# Antibody Fv variants against a Cytophagales Fe2+/Zn2+ uptake regulation protein

Target sequence: MHHFPSPTDFLKKHELRKTPCRMAILESFLNTQNALSHQNIEELVGEEFDRVTIYRTLTSFEEKGILHRVPNMSGQAKYALCESNCDEHQHKENHVHFKCQECQNVYCLSQVQLPDLNLPQGYKVEEAEFLLSGTCDKCNF

Starting Fv, numbered sequentially along each chain: VH: QVQLQESGPGLVKPSQTLSLTCSFSGFSLSTYKMGVGWIRQPSGKGLEWLAHIWSSGKTYYNPSLKSRLTISKDTSKNQVSLKITSVTAADTAVYFCAHSRRAQGAYDYWGQGTLVTVSS VL: DIQMTQSTSSLSASVGDRVTITCRASQSVVNSLNWYQQKPGKAVKLLIYYASTLQSGVPSRFSGSGSGTDYTLTISSLQQEDFATYFCQQDFDTPKTFGQGTKLEIK

Here is the predicted structure of the unmutated complex.
Amino acid sequence: MHHFPSPTDFLKKHELRKTPCRMAILESFLNTQNALSHQNIEELVGEEFDRVTIYRTLTSFEEKGILHRVPNMSGQAKYALCESNCDEHQHKENHVHFKCQECQNVYCLSQVQLPDLNLPQGYKVEEAEFLLSGTCDKCNF
Amino acid sequence: QVQLQESGPGLVKPSQTLSLTCSFSGFSLSTYKMGVGWIRQPSGKGLEWLAHIWSSGKTYYNPSLKSRLTISKDTSKNQVSLKITSVTAADTAVYFCAHSRRAQGAYDYWGQGTLVTVSS
Amino acid sequence: DIQMTQSTSSLSASVGDRVTITCRASQSVVNSLNWYQQKPGKAVKLLIYYASTLQSGVPSRFSGSGSGTDYTLTISSLQQEDFATYFCQQDFDTPKTFGQGTKLEIK
């Protein structure tokens, strides 16, 4: 089970300067250990920062590989911390995510291999995301 | 159940300070992520956002008027105040206060407004 | 400042009509766009927030859509009580700014 670094170490690792907004958003993800939408983050930090500042910070974190988007049926974008280094230039990497139905945490399982897909002729895959649901190792007694 | 009511002087002379009070019920500024904003509307014109204060005490001001505006709260009295210094005829308007929740962002309940006229 | 433009200042319609009111932002507001109704002698009423979310207690004939810079308010079947002035407003960046308003009148 991976443990995320402190917000300060996280920013240093990704070569980002510390700002109040970057720190507050990282604390929000670390404290909840769940995928968060833009609106969830506003509820947690929103009195201190305008929506534009939050939006730009989230966009920057996604570009740097600090956050990635998680499959979401509700239509709102959700973000989660990357458990391992995501390439800051490749937001189209194939990912396996696991949602624990007991604790509601969403894990990025970067070491899990995606299955080979047999597609009809003429189909081109540009991005694939797999969402698994079940019970995580911490909740599986 | 959320209600807001503006009160003000009605008439203010040029160069004076305009003081407005928003009295409200149905929410408290001790409650997380609640806020009150001030918006004005000159006769026959559009709405102009002036200032906002959150339950944390964080304030936001329209940059075009920033040096003239002061917003403050009195949580125990359920009141928010706005002061506008050095008023001119351009400050003649109906003044509204309005409630918002941060997760929603919008002003979901408004007062009826109070007219302020700047004239000698 | 993000400028909000409602290109139509006045619109005439009849009860039962489908009405669309448009709003354009000078830059993307990323769905941080609200719609309000103003009637003389009444408090301003929130209709739609975050581009498309209907405020509690607002009739379902009101809907919002759009993204980026272009947003719309739709009234699917106009009622007599819907004759009012409608404003869009962005809350993406400071200062929060309003459109000039669209007055909806009885034809």
């Amino acid at each position: 089970m991976h443990h995320f670094p402190s917000p300060t170490d996280f920013l240093k690792k990704h070569e980002l300067r510390k700002t109040p907004c970057r720190m507050a958003i990282l604390e929000s993800f670390l404290n909840t250990q769940n995928a968060l939408s833009h609106q969830n983050i506003e509820e947690l930090v929103g009195e201190e920062f305008d929506r534009v500042t939050i939006y730009r910070t989230l966009t920057s974190f996604e570009e740097k590989g600090i956050l990635h988007r998680v499959p979401n049926m509700s239509g709102q974008a959700k973000y989660a911390l990357c458990e391992s280094n995501c390439d800051e230039h490749q937001h189209k990497e194939n990912h396996v995510h696991f949602k624990c139905q007991e604790c509601q945490n969403v894990y990025c399982l970067s070491q899990v291999q995606l299955p080979d897909l047999n597609l009809p002729q003429g189909y081109k895959v540009e991005e694939a995301e797999f969402l698994l649901s079940g019970t995580c190792d911490k909740c599986n007694f | 159940q959320v209600q807001l009511q503006e009160s003000g002087p009605g008439l203010v002379k040029p160069s004076q300070t305009l003081s407005l009070t928003c009295s409200f019920s149905g929410f408290s500024l001790s409650t997380y992520k609640m806020g009150v904003g001030w918006i004005r509307q000159p006769s026959g014109k559009g709405l102009e956002w002036l200032a906002h204060i959150w339950s944390s005490g964080k304030t936001y001001y329209n940059p075009s008027l920033k040096s003239r505006l002061t917003i403050s709260k009195d949580t125990s009295k359920n009141q928010v105040s706005l002061k506008i210094t050095s008023v001119t005829a351009a400050d003649t308007a109906v003044y509204f206060c309005a409630h918002s929740r941060r997760a929603q962002g919008a002003y979901d309940y408004w007062g009826q407004g109070t007219l302020v006229t700047v004239s000698s | 400042d993000i400028q909000m433009t409602q290109s139509t200042s006045s619109l005439s319609a009849s009860v039962g009509d489908r009405v669309t009111i448009t709003c354009r932002a000078s830059q993307s507001v990323v769905n941080s766009l609200n719609w309000y109704q103003q009637k003389p002698g009444k408090a301003v009423k929130l209709l739609i927030y975050y581009a498309s979310t209907l405020q509690s207690g607002v009739p379902s004939r009101f809907s919002g859509s759009g993204s980026g810079t272009d947003y719309t308010l739709t009234i699917s079947s106009l009622q007599q009580e819907d004759f009012a002035t409608y404003f869009c407003q962005q809350d993406f960046d400071t200062p929060k700014t309003f459109g000039q308003g669209t007055k909806l009148e009885i034809k």

All structures and changes in binding described here were predicted, not measured.

## The heavy-chain loops along target E43 to E47

Round 1, heavy-chain Y32D, was worth a look because it improved predicted binding. In CDR-H1, the tyrosine had hydrogen-bonded to the backbone of target E43 and L44, whereas the aspartate made no lasting contact, so the contacts did not explain the gain. The variant became the current lead.

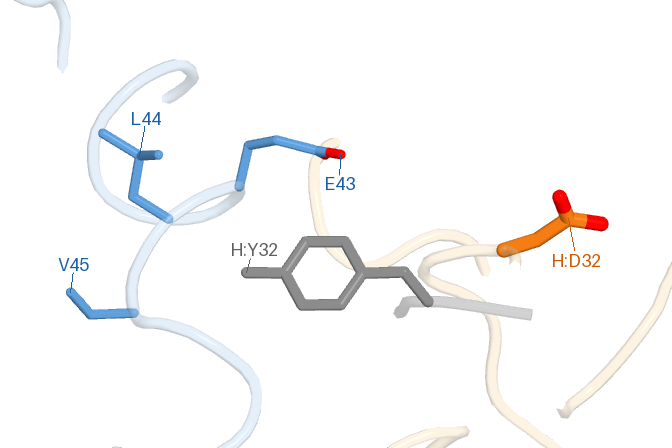
Heavy-chain Y32D beside target E43, L44 and V45, with the old side chain gray, the new one orange and the target's residues blue. These views use one predicted model apiece and draw its polar contacts as dashes; a bond that most other predictions lack is treated as absent in the text.

Round 2 added heavy-chain R102I in CDR-H3. Predicted verdict: an improved binder. The arginine had formed a salt bridge with target E42 and rested against G46 and E47, but it also lay close to the positive target R51. The isoleucine packed against target E43, G46 and E47, and the backbone of heavy-chain A103 gained a hydrogen bond to target R51. Relief of charge repulsion may have outweighed the lost salt bridge. The swap was carried forward.

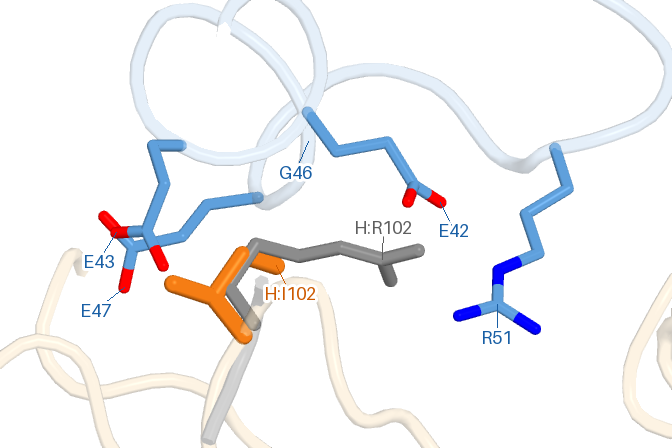
Heavy-chain R102I with target E42, E43, G46, E47 and R51.

Round 3 considered heavy-chain S55K in CDR-H2. Relative to the current lead, predicted affinity was essentially unchanged. A backbone hydrogen bond to target E47 gave way to a glancing contact, and the lysine formed no salt bridge despite the acid nearby. The swap was not kept.

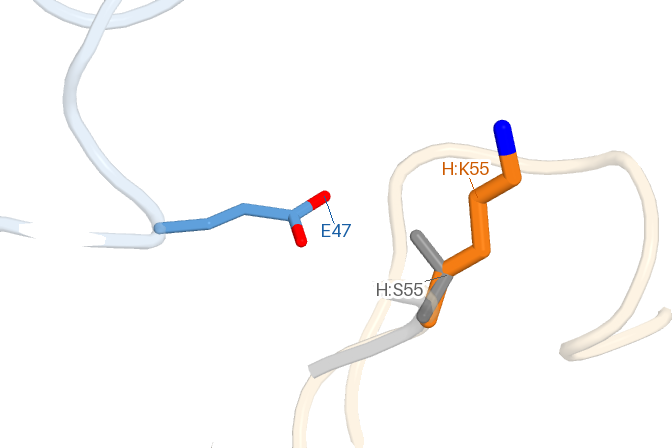
Heavy-chain S55K beside target E47.

Heavy-chain S56D, in round 4, was of interest because it impaired modelled binding. This CDR-H2 serine had hydrogen-bonded to target E47 through its backbone. The Fv now sat differently, with the aspartate paired with target R51 but close to the negative target E42. An acid was probably a poor neighbour for target E47, and the lead stood.

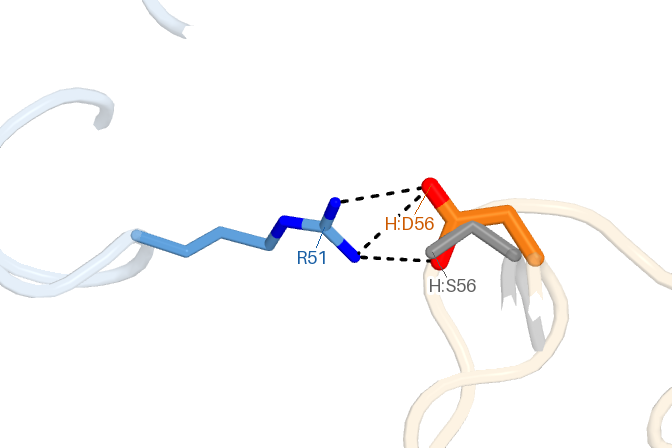
Heavy-chain S56D with target R51, the old binder superimposed on the new pose.

## Both chains around target E47 and R51

Round 5 combined heavy-chain M34R/W54D with light-chain F92D. Predicted verdict: a severely impaired binder, which was dropped. In the lead, heavy-chain M34 had grazed target E47 and heavy-chain W54 had packed against it. Light-chain F92, in CDR-L3, had covered target R51, V52 and Y55 and shared a backbone hydrogen bond with V52. The variant could not be placed reliably on the target. Trading aromatic rings for acids plausibly hurt, but no single swap could be blamed.

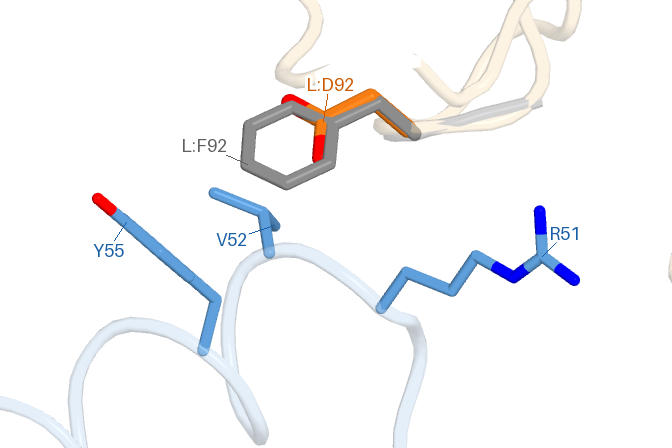
Light-chain F92D with target R51, V52 and Y55, the variant overlaid on the earlier design's pose.

Round 6 considered heavy-chain W54N alone. Computed affinity fell below that of the current lead, which was retained. The asparagine hydrogen-bonded to the backbone of target E47, but the ring's packing was gone, and heavy-chain Y60, also in CDR-H2, lost its hydrogen bonds to the backbone of target E47 and E48. The tryptophan may therefore have helped position its neighbour as well.

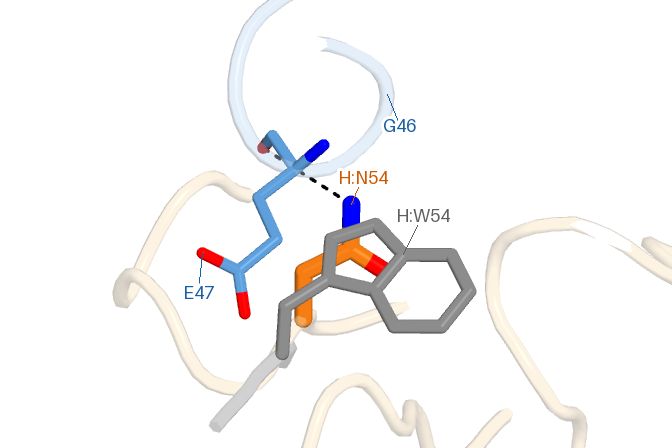
Heavy-chain W54N beside target G46 and E47.

In round 7, heavy-chain I102R/Y107F with light-chain S32F merited attention because it greatly impaired predicted binding. No dependable complex emerged, and the swaps were discarded. They undid round 2 and removed the hydroxyl of light-chain S32, a CDR-L1 residue that had hydrogen-bonded to target R51. Heavy-chain Y107 had made no consistent target contact. The other changes were thus likelier causes, though their effects were not separated.

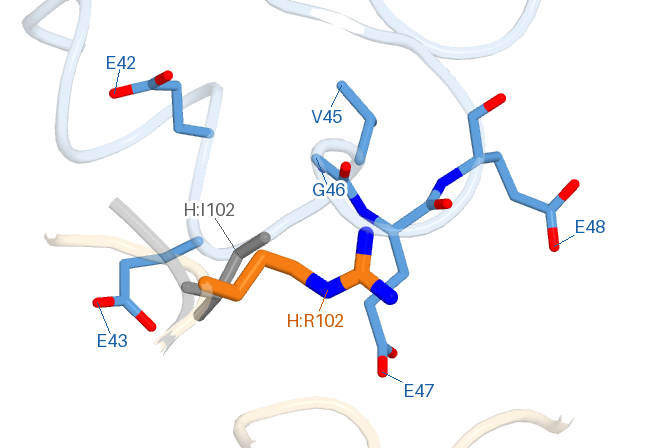
Heavy-chain I102R with target E42, E43 and V45 to E48, the variant overlaid on the earlier design's pose.

Round 8 joined heavy-chain S55T/S56H to light-chain Y50E. Computed verdict: a much poorer binder. The heavy-chain serines had made backbone hydrogen bonds to target E47, while light-chain Y50, in CDR-L2, had only brushed target R51. Larger side chains might have crowded target E47, but the variant's placement was too uncertain to tell. None of the swaps was kept.

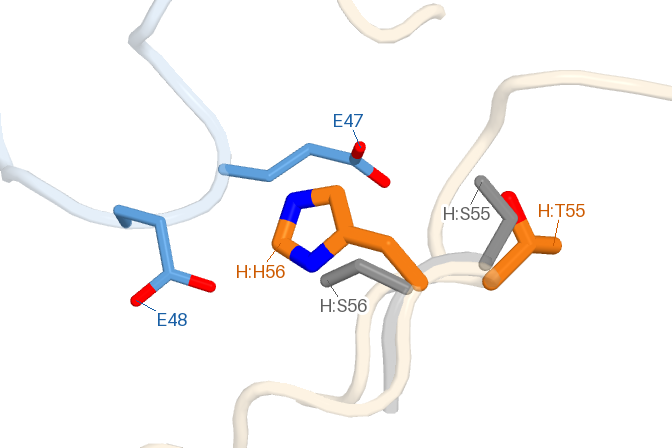
Heavy-chain S55T/S56H with target E47 and E48, the variant overlaid on the earlier design's pose.

Round 9 considered heavy-chain S55L/S56D/Y60Q, all in CDR-H2. Against the current lead, expected affinity dropped sharply. The Fv adopted another pose, in which the leucine had no steady partner, the aspartate again paired with target R51, and the glutamine hydrogen-bonded to target D50. These positions thereby gave up their hydrogen bonds to target E47 and E48. Heavy-chain S56D had been harmful alone and probably contributed. The lead was unchanged.

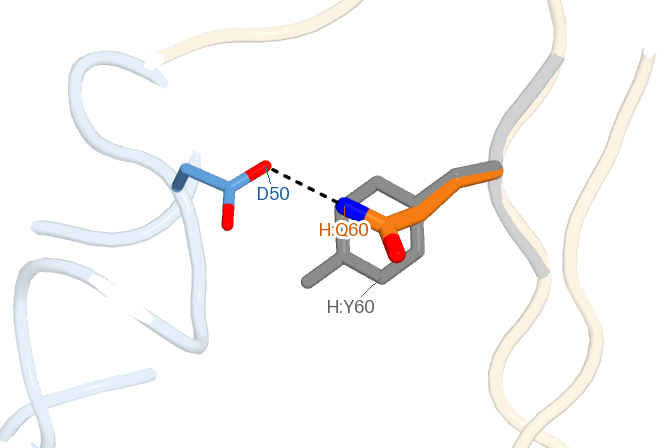
Heavy-chain Y60Q with target D50, the old binder superimposed on the new pose.

## CDR-H1, CDR-H3 and CDR-L3 at target E43 and R51

Heavy-chain K33G, in round 10, was worth noting because it severely weakened predicted binding. The CDR-H1 lysine had hydrogen-bonded to the backbone of target E43, and with glycine there was no trustworthy arrangement to inspect. Losing that bond or loosening the loop may have mattered, at least with the neighbouring residues this lead had. The variant was set aside.

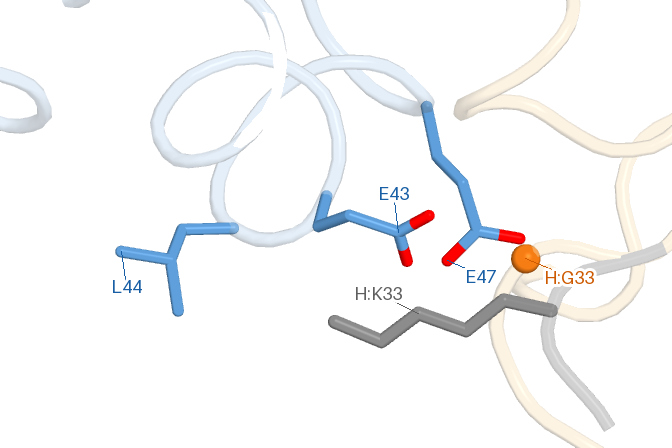
Heavy-chain K33G with target E43, L44 and E47, the variant overlaid on the earlier design's pose.

Round 11 brought heavy-chain A103S. Predicted verdict: a roughly equivalent binder, so the alanine stayed. It had packed against target E43 and hydrogen-bonded through its backbone to target R51, whereas the serine only skimmed target Q39 and E43. The contacts did not show why this cost so little.

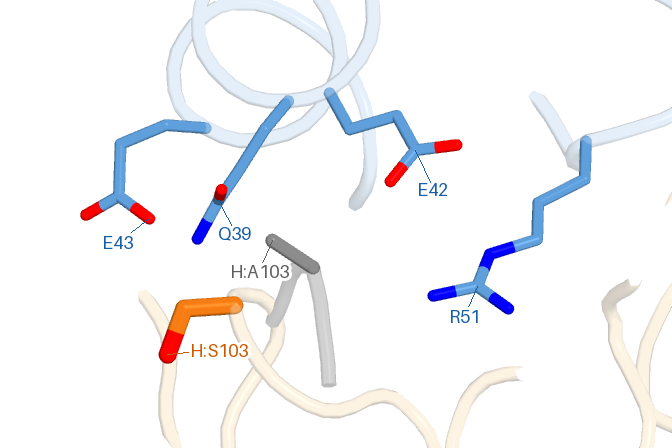
Heavy-chain A103S with target Q39, E42, E43 and R51.

Round 12 considered light-chain D91S in CDR-L3. Modelled affinity was far lower than the current lead's. The aspartate had formed a salt bridge with target R51, which a neutral serine could not replace, and the variant found no convincing binding position. Because the swap came alone, it pointed to this charge pair as an anchor. The aspartate was retained.

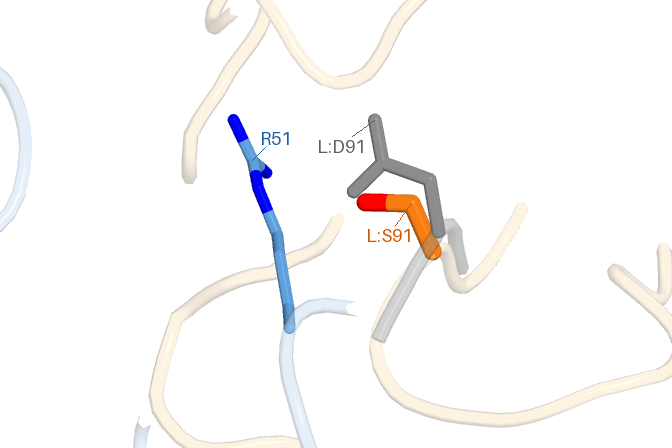
Light-chain D91S with target R51, the variant overlaid on the earlier design's pose.

## The loops over target G46 to D50

Heavy-chain D32S/K33G/S55K, in round 13, was worth a look because it improved predicted binding. The serine and the new lysine touched target E47 only lightly, while position 33 traded its hydrogen bond with the target E43 backbone for one from its own backbone to target E47. Alone, K33G had been very damaging and S55K neutral, so the glycine's effect appeared to depend on its surroundings. Removing the heavy-chain D32 charge may have let the loop approach target E47, but that swap was never isolated. The combination became the current lead.

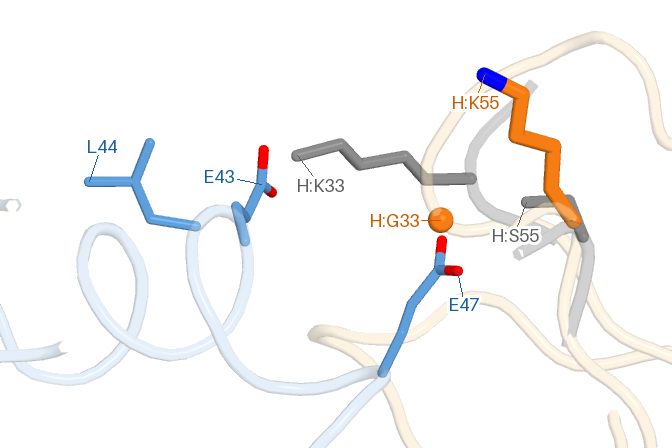
Heavy-chain K33G/S55K with target E43, L44 and E47.

Round 14 paired heavy-chain K55S/I102F with light-chain S32F. Modelled verdict: a greatly impaired binder, which was not pursued. Heavy-chain S55 hydrogen-bonded to target E47, and heavy-chain F102 lay against target E42 and G46 instead of E43 and G46. Light-chain F32 leaned on target H38 and R51 but lacked the serine's hydrogen bond to R51.

Elsewhere, heavy-chain W54 and K58 came off target E47, and heavy-chain K58 exchanged its salt bridge with target E48 for a hydrogen bond to that residue's backbone. New contacts from heavy-chain Y60 to target D50 and from the light-chain D91 backbone to target R51 did not compensate. The added rings may have shifted the interface, though neither was tested alone.

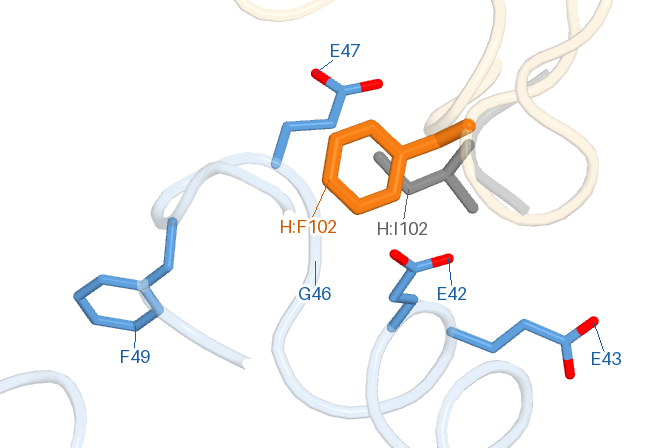
Heavy-chain I102F with target E42, E43, G46, E47 and F49.

Round 15 considered heavy-chain W54K. Relative to the current lead, predicted affinity fell steeply, and the swap was dropped. Instead of packing against target E47, the lysine hydrogen-bonded to the target G46 backbone and formed a salt bridge with target D50. Heavy-chain K58 and Y60 also engaged target D50, and the former lost its hold on target E47 and E48. As in round 6, new polar contacts seemed a poor substitute for the tryptophan's broad ring.

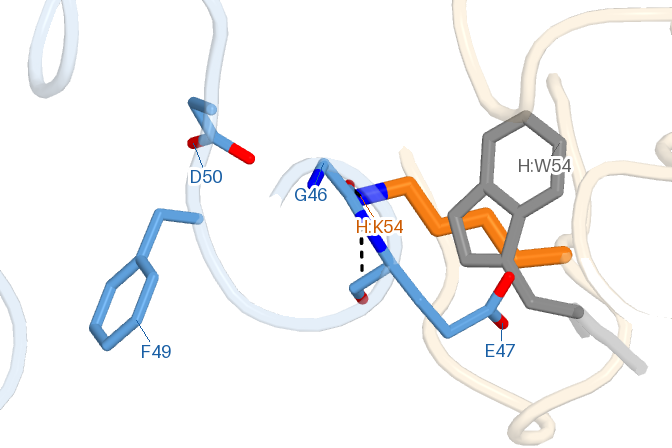
Heavy-chain W54K with target G46, E47, F49 and D50.

## The whole interface

The best design was the round 13 lead, predicted to bind far better than the start, with moderate confidence in its modelled interface. It differed from the start by heavy-chain Y32S/K33G/S55K/R102I.

Final Fv: VH: QVQLQESGPGLVKPSQTLSLTCSFSGFSLSTSGMGVGWIRQPSGKGLEWLAHIWKSGKTYYNPSLKSRLTISKDTSKNQVSLKITSVTAADTAVYFCAHSRIAQGAYDYWGQGTLVTVSS VL: DIQMTQSTSSLSASVGDRVTITCRASQSVVNSLNWYQQKPGKAVKLLIYYASTLQSGVPSRFSGSGSGTDYTLTISSLQQEDFATYFCQQDFDTPKTFGQGTKLEIK

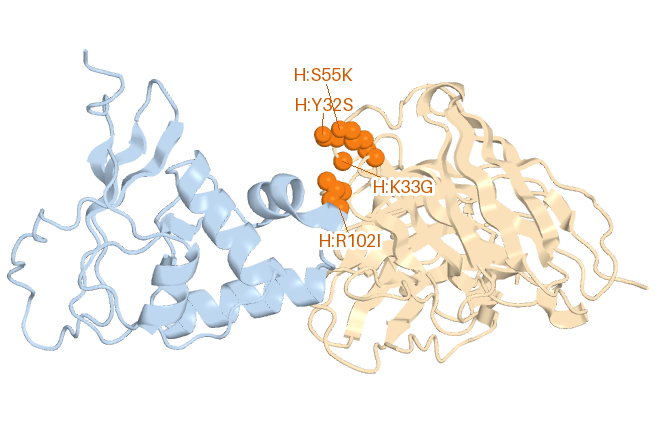
The final complex, with the target pale blue, the binder pale orange and side chains that differ from the start as orange spheres.

The predictions favored a binder that held target E47 and E48 with its heavy chain and target D50 to Y55 mainly with its light chain. On the heavy-chain side, that meant tryptophan at 54 against target E47, a small neutral serine at 56, lysine at 58 paired with target E48, and tyrosine at 60 bonding to the target backbone. Hydrophobic isoleucine was preferred to arginine at 102, while 55 tolerated lysine and 103 tolerated serine.

On the light-chain side, the clearest need was an acid at 91 for target R51. Serine at 32 and an aromatic ring at 92 also engaged that arginine, although they were changed only in combinations. Light-chain T94 and K96 met target D50 and were never varied.

The predictions disfavored replacing heavy-chain W54 with a polar or charged residue, placing an acid at heavy-chain 56, neutralizing light-chain D91, and the combinations that put phenylalanine at light-chain 32. Glycine at heavy-chain 33 was favored only in company with heavy-chain S32 and K55.